# Mutating a minibinder against tetratricopeptide repeat protein 26

The target is a helical segment of tetratricopeptide repeat protein 26, a eukaryotic protein. The site lies across neighboring helices and mixes aliphatic and aromatic side chains with glutamines and basic residues.

Target sequence: MNRKARLAWELYLKMETSDESFSLLQLIANDCYKMGQFYYAAKAFDVLERLDPNPEYWEGKRGACVGVFQQIIAGHEPRETLRDILQILRNTGNPQVEYIIRVMKKWAKDNRVPVS

The starting design, an 85-residue minibinder: SPFVIDRRLYDDDEVEDILNFLDELSAGGLEEDAERIAEALNQGDVDRAVEIAIEALARHPGNSVLGPGIDQLIVLSLVKKDAAR

A model of the two together, with the target as the first chain:
Amino acid sequence: MNRKARLAWELYLKMETSDESFSLLQLIANDCYKMGQFYYAAKAFDVLERLDPNPEYWEGKRGACVGVFQQIIAGHEPRETLRDILQILRNTGNPQVEYIIRVMKKWAKDNRVPVS
Amino acid sequence: SPFVIDRRLYDDDEVEDILNFLDELSAGGLEEDAERIAEALNQGDVDRAVEIAIEALARHPGNSVLGPGIDQLIVLSLVKKDAAR
Repeated sequence: MNRKARLAWELYLKMETSDESFSLLQLIANDCYKMGQFYYAAKAFDVLERLDPNPEYWEGKRGACVGVFQQIIAGHEPRETLRDILQILRNTGNPQVEYIIRVMKKWAKDNRVPVS
Repeated sequence: SPFVIDRRLYDDDEVEDILNFLDELSAGGLEEDAERIAEALNQGDVDRAVEIAIEALARHPGNSVLGPGIDQLIVLSLVKKDAAR
């Protein structure tokens, strides 16, 4: 629902890779996280982690994905989004992500939410 | 694993993941913190387990297991609270 987050993400997607696009990505990640727009924060942190494997970006991605999950449980985010955040989590090289993924998948199974 | 998790409170997959987290903590030198976390989980108090893990991270900010483990416990707490409704 936040038009600004979606428009910023769409702008990022149209830009060629550059210092400017990287700065926009950092802005999306940090500002969306602070505003509770966790879906776009997660997407931005996911790209940041792949471009620059800084532990801070993994931490932000993980927190944003948990935030999306909380919003899904609360009914404030479409349940279909769970498939997206599971994929985002799987993009990391950190093997401890599996603990988080398994809990989310168990919830999905118990609530008949298809995740693949 | 030297840790015991109450299977009346957590299913087999949850127990396996909890034990893996506690084993990794213990292997990293945080056995006392892992024991306190296990104790809280065996009381059914997942939020207390999160608190203990956050306190442990404050004392051991370089530990790479605690951050992901805290998030695992937070997600577990959310799921357990949702099921209780």

Nothing here has been measured: both the structures and the effects of the mutations are computed predictions.

In the starting model, binder helix 4 lays P68, D71, Q72, V75, L78, V79 and D82 along a target surface that includes R62, V66, F69, V103 and W107. Binder helix 1 meets target Y99 through D17, N20 and E24, with D17 also pairing with target R102. From a loop, binder D11 forms a salt bridge with target K106. Each step mutates the running best and is compared with it.

## Step 1: I74D

Predicted affinity is essentially unchanged by I74D. On binder helix 4, I74 only grazes target V66, and the aspartate makes no lasting contact. The isoleucine probably contributes too little for its removal to matter. The starting design remains the running best.

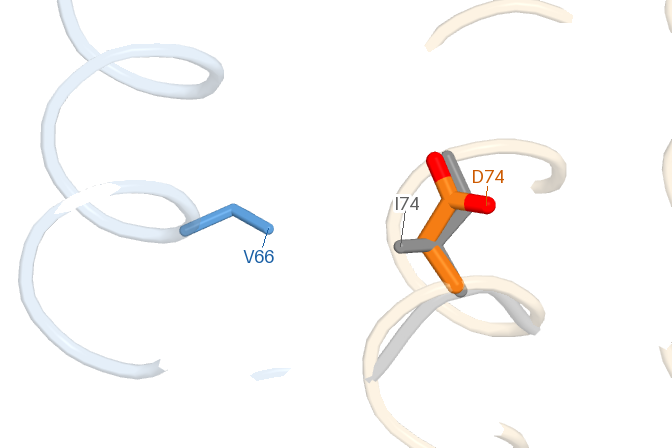
I74D beside target V66, with the old side chain in gray, the new one in orange and target residues in blue. Each close-up shows one of several predicted models, with close polar atoms joined by dashes; a bond that most other predictions lack is treated as absent in the text.

## Step 2: L57K

L57K gives a large predicted gain and becomes the running best. Position 57 is on binder helix 3, where neither leucine nor lysine holds a contact with the target, so the contacts do not explain the result. An indirect effect on the binder's fold or surface charge is possible.

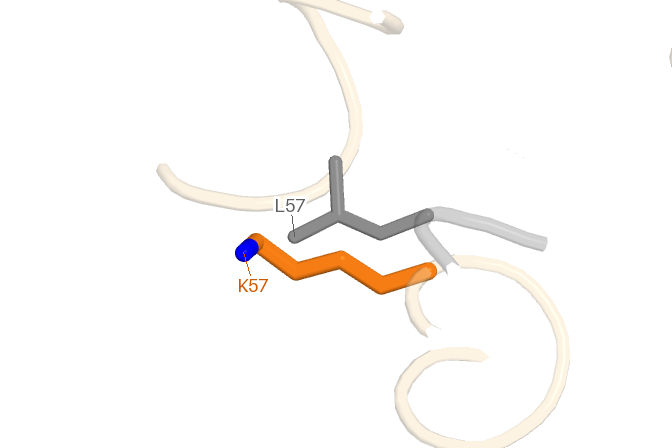
L57K, with no target residue near enough to draw.

## Step 3: D82M

D82M is computed to be strongly unfavorable and is dropped. On binder helix 4, D82 rests against target I73 and hydrogen-bonds to target W107. Methionine touches both residues but gives up the hydrogen bond, which suggests that a polar partner suits this tryptophan better than extra hydrocarbon.

The rest of the interface shifts too. Binder K57 gains a salt bridge to target E59, and binder V75 reaches target Y99 and I100. Meanwhile, binder D11 loses its salt bridge to target K106, and binder D17 and N20 lose their packing against target R102 and Y99, respectively. These losses may share the blame.

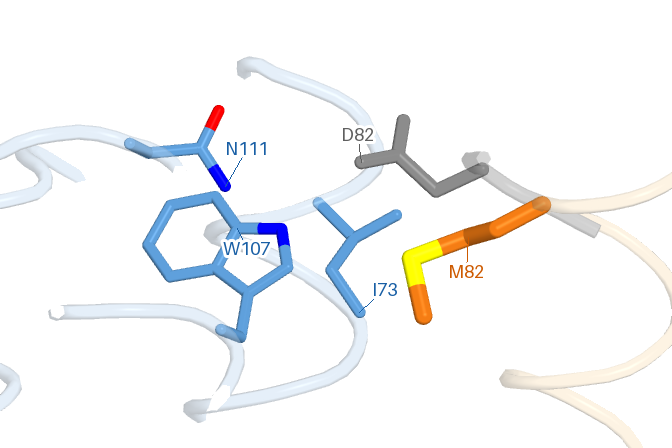
D82M with target I73, W107 and N111.

## Step 4: D11Y and L78E

Together, D11Y and L78E bring a large predicted loss, and neither is kept. In the running best, binder D11 lies against target K106 and pairs with its charge, while L78 on helix 4 leans on target Q70. The mutant cannot be placed reliably on the target, so its contacts are unknown. Removing a salt bridge or putting a charge at a packing position could each hurt, and this step cannot separate them.

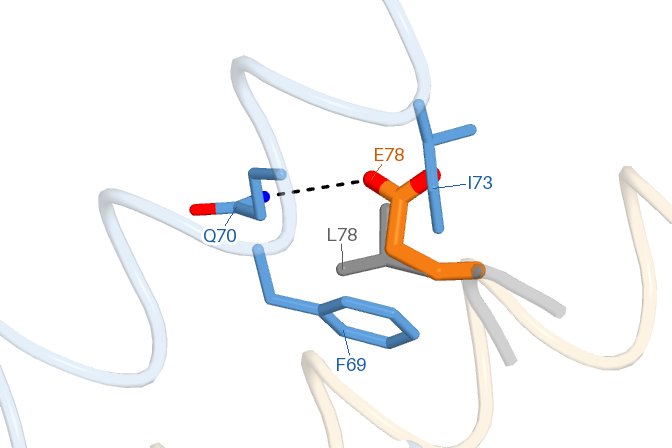
L78E with target F69, Q70 and I73.

## Step 5: G67W

With G67W, predicted affinity decreases sharply, so glycine stays. G67 on binder helix 4 just brushes target R62, and the tryptophan variant has no dependable bound arrangement. The largest side chain may simply not fit where the helix passes close to the target.

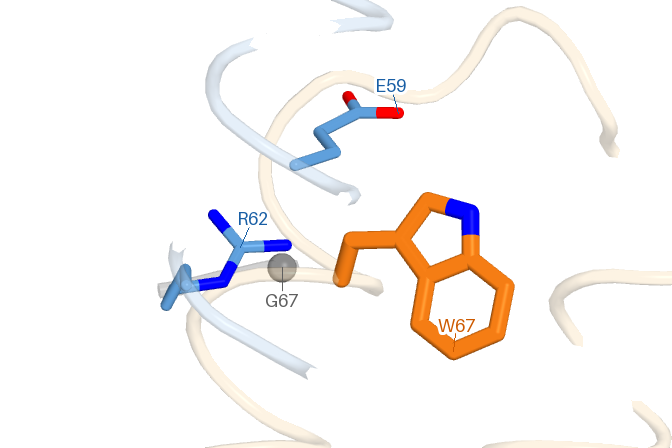
G67W with target E59 and R62.

## Step 6: D11E

The conservative mutation D11E is computed to be unfavorable and is discarded. Binder D11 both touches target K106 and forms a salt bridge with it, whereas E11 has no persistent target contact. The charge is the same, so the extra methylene probably leaves the carboxylate poorly placed.

Binder helix 1 also loosens: D17 stops packing against target R102, and N20 and E24 lose their packing and hydrogen bond, respectively, with target Y99. New packing of binder I74 against target V66 and binder V75 against target I100 apparently does not compensate.

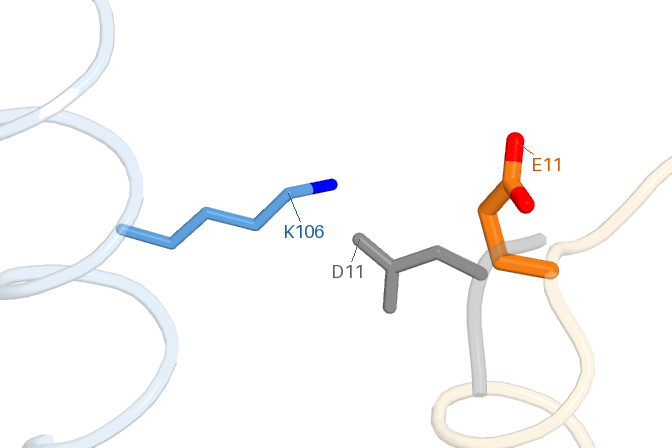
D11E with target K106.

## Step 7: N63S and S64T

Predicted affinity increases with N63S and S64T, and both join L57K in the running best. They sit in the binder loop before helix 4. Position 63 has no stable target contact in either form, and position 64 keeps its backbone hydrogen bond to target Q96. Elsewhere, binder E24 loses its hydrogen bond to target Y99.

None of this accounts for the gain. The pair may favor a more suitable loop shape, but neither mutation can be credited alone.

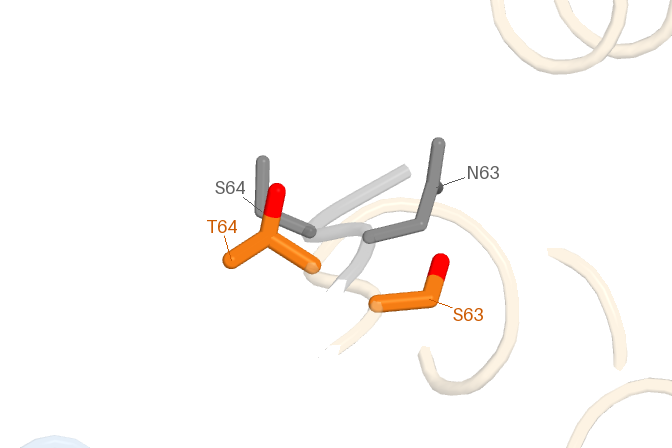
S64T and N63S, with no target residue close enough to show.

## Step 8: V79R

V79R produces a large predicted loss and is rejected. On binder helix 4, V79 nestles among target F69, V103 and W107, a hydrophobic cluster well matched to a small nonpolar side chain. The arginine variant yields no trustworthy complex. A likely reason is that a long, charged side chain is hard to fit here and costly to remove from water.

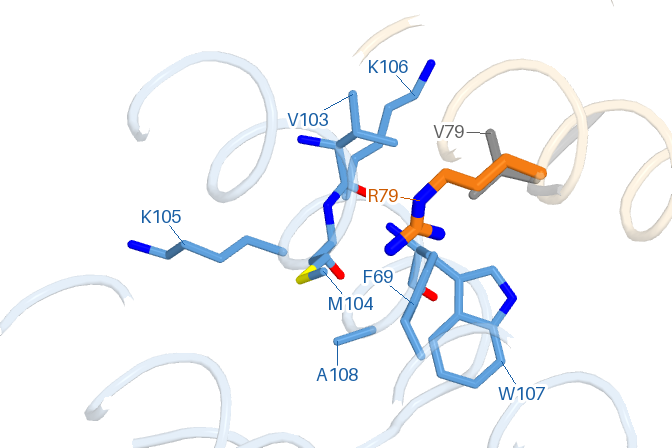
V79R laid onto the earlier design's pose, with target residues including F69, V103, M104 and W107.

## Step 9: D11I

D11I is computed to be highly unfavorable, so aspartate is retained. Isoleucine in this binder loop touches target K106 but cannot form the salt bridge, and the backbone hydrogen bond between binder T64 and target Q96 also disappears. Taken with D11E, this suggests that position 11 needs both negative charge and suitable reach. Glutamate keeps the charge without the contact, while isoleucine makes contact without the charge.

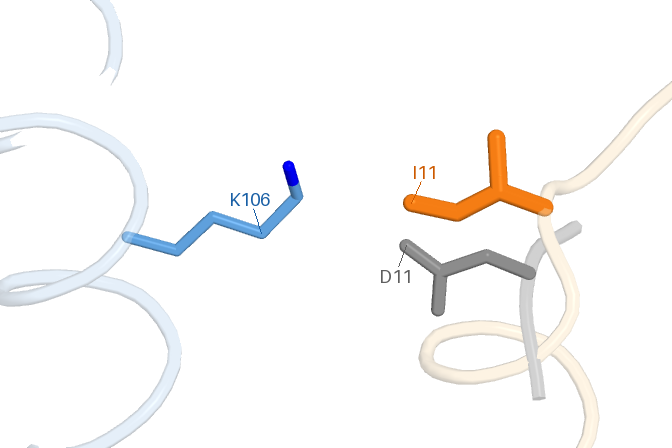
D11I with target K106.

## Step 10: G67W

On the running best that now carries S63 and T64, G67W again gives a large predicted loss and is dropped. Binder G67 still makes only glancing contact with target R62, and the mutant again has no reliable placement. Seeing this with both versions of the nearby loop suggests a problem at position 67 itself, whether crowding or a backbone that prefers glycine.

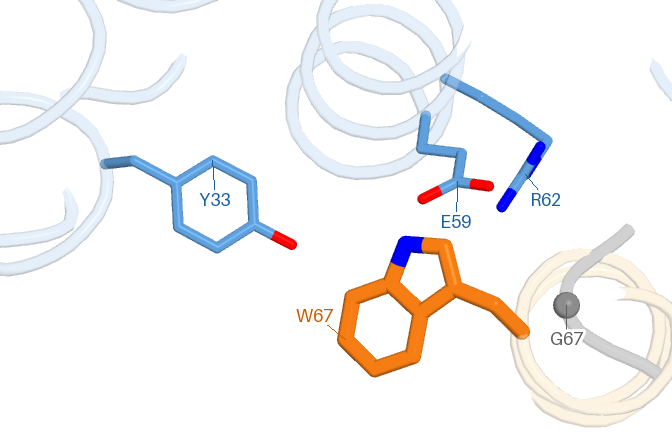
G67W with target Y33, E59 and R62.

## Step 11: V75I

Predicted affinity decreases steeply with V75I, and valine stays. V75 on binder helix 4 is surrounded by target V66, F69, I100 and V103. Isoleucine touches the very same residues, so the contacts alone offer no explanation. One inference is that valine already fills the space, and an extra methylene keeps the helix from seating properly. In a tightly packed spot, even a conservative mutation can be expensive.

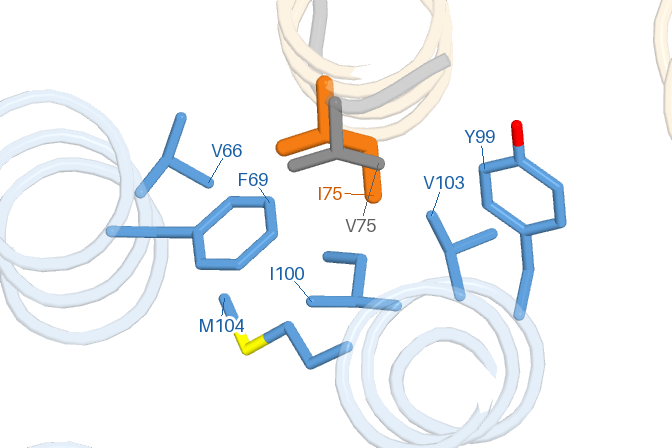
V75I with target V66, F69, Y99, I100, V103 and M104.

## Step 12: R85F

R85F comes out as a predicted loss and is not carried forward. This is the binder's C-terminal residue, and neither side chain engages the target consistently. The contacts leave the result unexplained, although a phenylalanine with nothing to pack against is generally a poor trade for a well-solvated arginine.

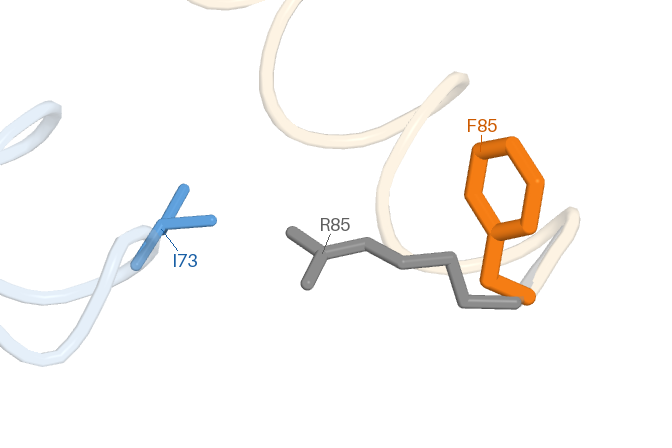
R85F with target I73.

## Step 13: Q72Y

Q72Y is computed to be strongly favorable and enters the running best. On binder helix 4, Q72 lies against target Y99. Tyrosine keeps that contact and also reaches target V103. Its broad ring plausibly covers this nonpolar surface better than a flexible amide, extending the patch that binder V75 and V79 already form around target V103.

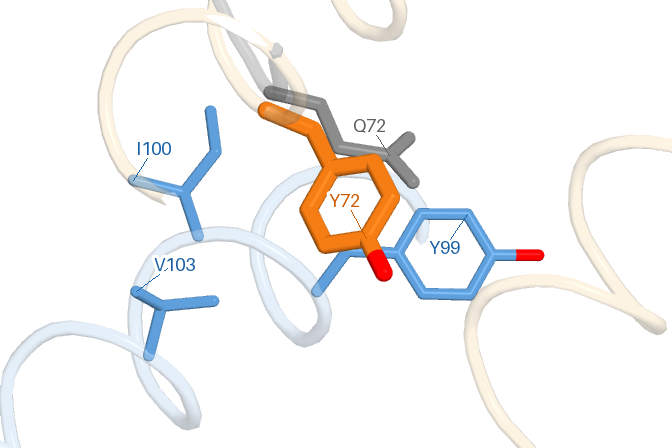
Q72Y with target Y99, I100 and V103.

## Step 14: F21K and L78Y

The combination of F21K and L78Y is computed to be neutral, and the running best stands. On binder helix 1, F21 only skims target Y99, while K21 packs against it and hydrogen-bonds to target Q96. On helix 4, Y78 meets target Q70 just as leucine does.

Against that, binder D17 loses its packing with target R102, and binder T64 loses its backbone hydrogen bond to target Q96. The glutamine effectively swaps partners, so gains and losses may cancel.

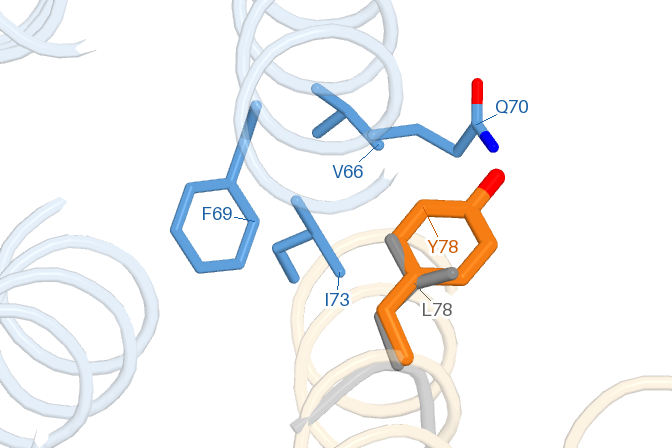
L78Y with target V66, F69, Q70 and I73.

## Step 15: E14Y

E14Y leaves predicted affinity about where it is and is not adopted. E14 on binder helix 1 hardly reaches target K106, whereas tyrosine packs against target V103 and K106, and binder D13 now touches that lysine too. However, binder D11 ends up near target D110. Repulsion between these carboxylates may offset the added packing.

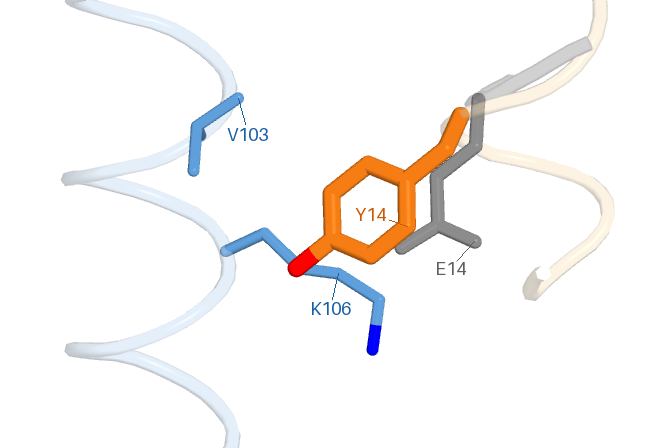
E14Y with target V103 and K106.

## Step 16: A27E and T64S

There is no clear predicted change from A27E with T64S, so the running best keeps A27 and T64. Position 27 on binder helix 1 has no regular target contact either way. Serine at 64 preserves the hydrogen bond to target Q96, as expected for a backbone interaction. This hints that the threonine from step 7 is not essential, though A27E could mask a difference.

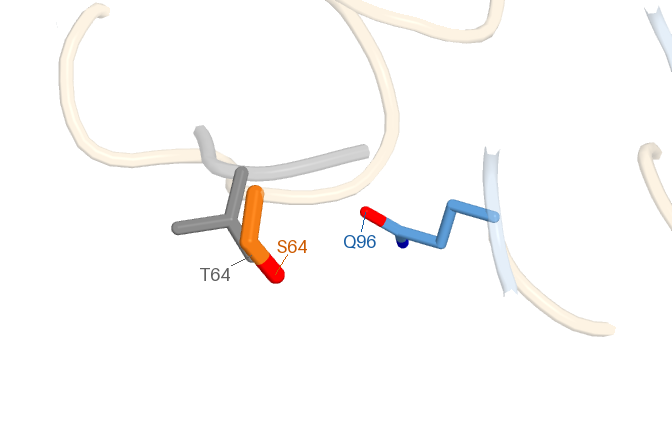
T64S with target Q96.

## Step 17: P68S

P68S is computed to make little difference, and proline stays. At this position on binder helix 4, both residues sit against target R62 and Q96. Serine adds a hydrogen bond to Q96, and binder G67 gains a backbone hydrogen bond to target R62, but binder T64 loses its own to Q96. As in step 14, the polar contacts seem to rearrange without net benefit.

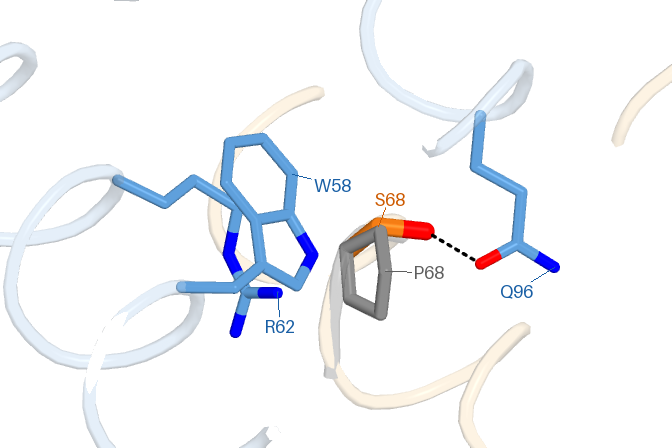
P68S with target W58, R62 and Q96.

## The overall best: L57K, N63S, S64T and Q72Y

The best design is the one from step 13, carrying L57K, N63S, S64T and Q72Y. It shows a large predicted gain over the start, and its interface is modelled with confidence.

Final sequence: SPFVIDRRLYDDDEVEDILNFLDELSAGGLEEDAERIAEALNQGDVDRAVEIAIEAKARHPGSTVLGPGIDYLIVLSLVKKDAAR

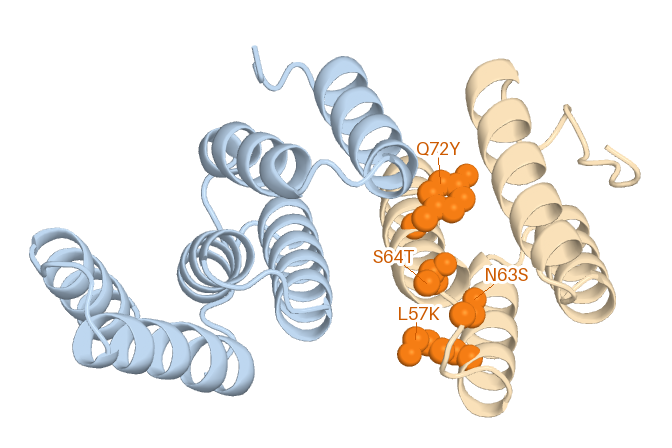
The whole final complex, with the target in pale blue, the binder in pale orange and side chains that differ from the start as orange spheres.

## What this target wants from a binder

The predictions favor an interface built on binder helix 4, with compact valines at 75 and 79 against the target patch of V66, F69, I100, V103 and W107. Beside them, tyrosine is preferred over glutamine at binder position 72, where it covers target Y99 and V103.

Around that core, the models favor short acidic side chains: binder D11 for target K106 and binder D82 for target W107. The best design also keeps salt bridges from binder D17 to target R102 and from binder D71 to target R62, and holds target Y99 with binder N20 and E24, though no step mutates these positions. Lysine at binder position 57 and the S63/T64 pair are favored for reasons the contacts do not reveal.

Binder positions 14, 68 and 74 tolerate the mutations tried, as do 21 with 78 and 27 with 64, but extra contacts among these bring no predicted gain. The predictions argue against tryptophan at 67, added bulk at 75, arginine at 79, phenylalanine at 85, and mutations that give up the polar contacts of D11 or D82.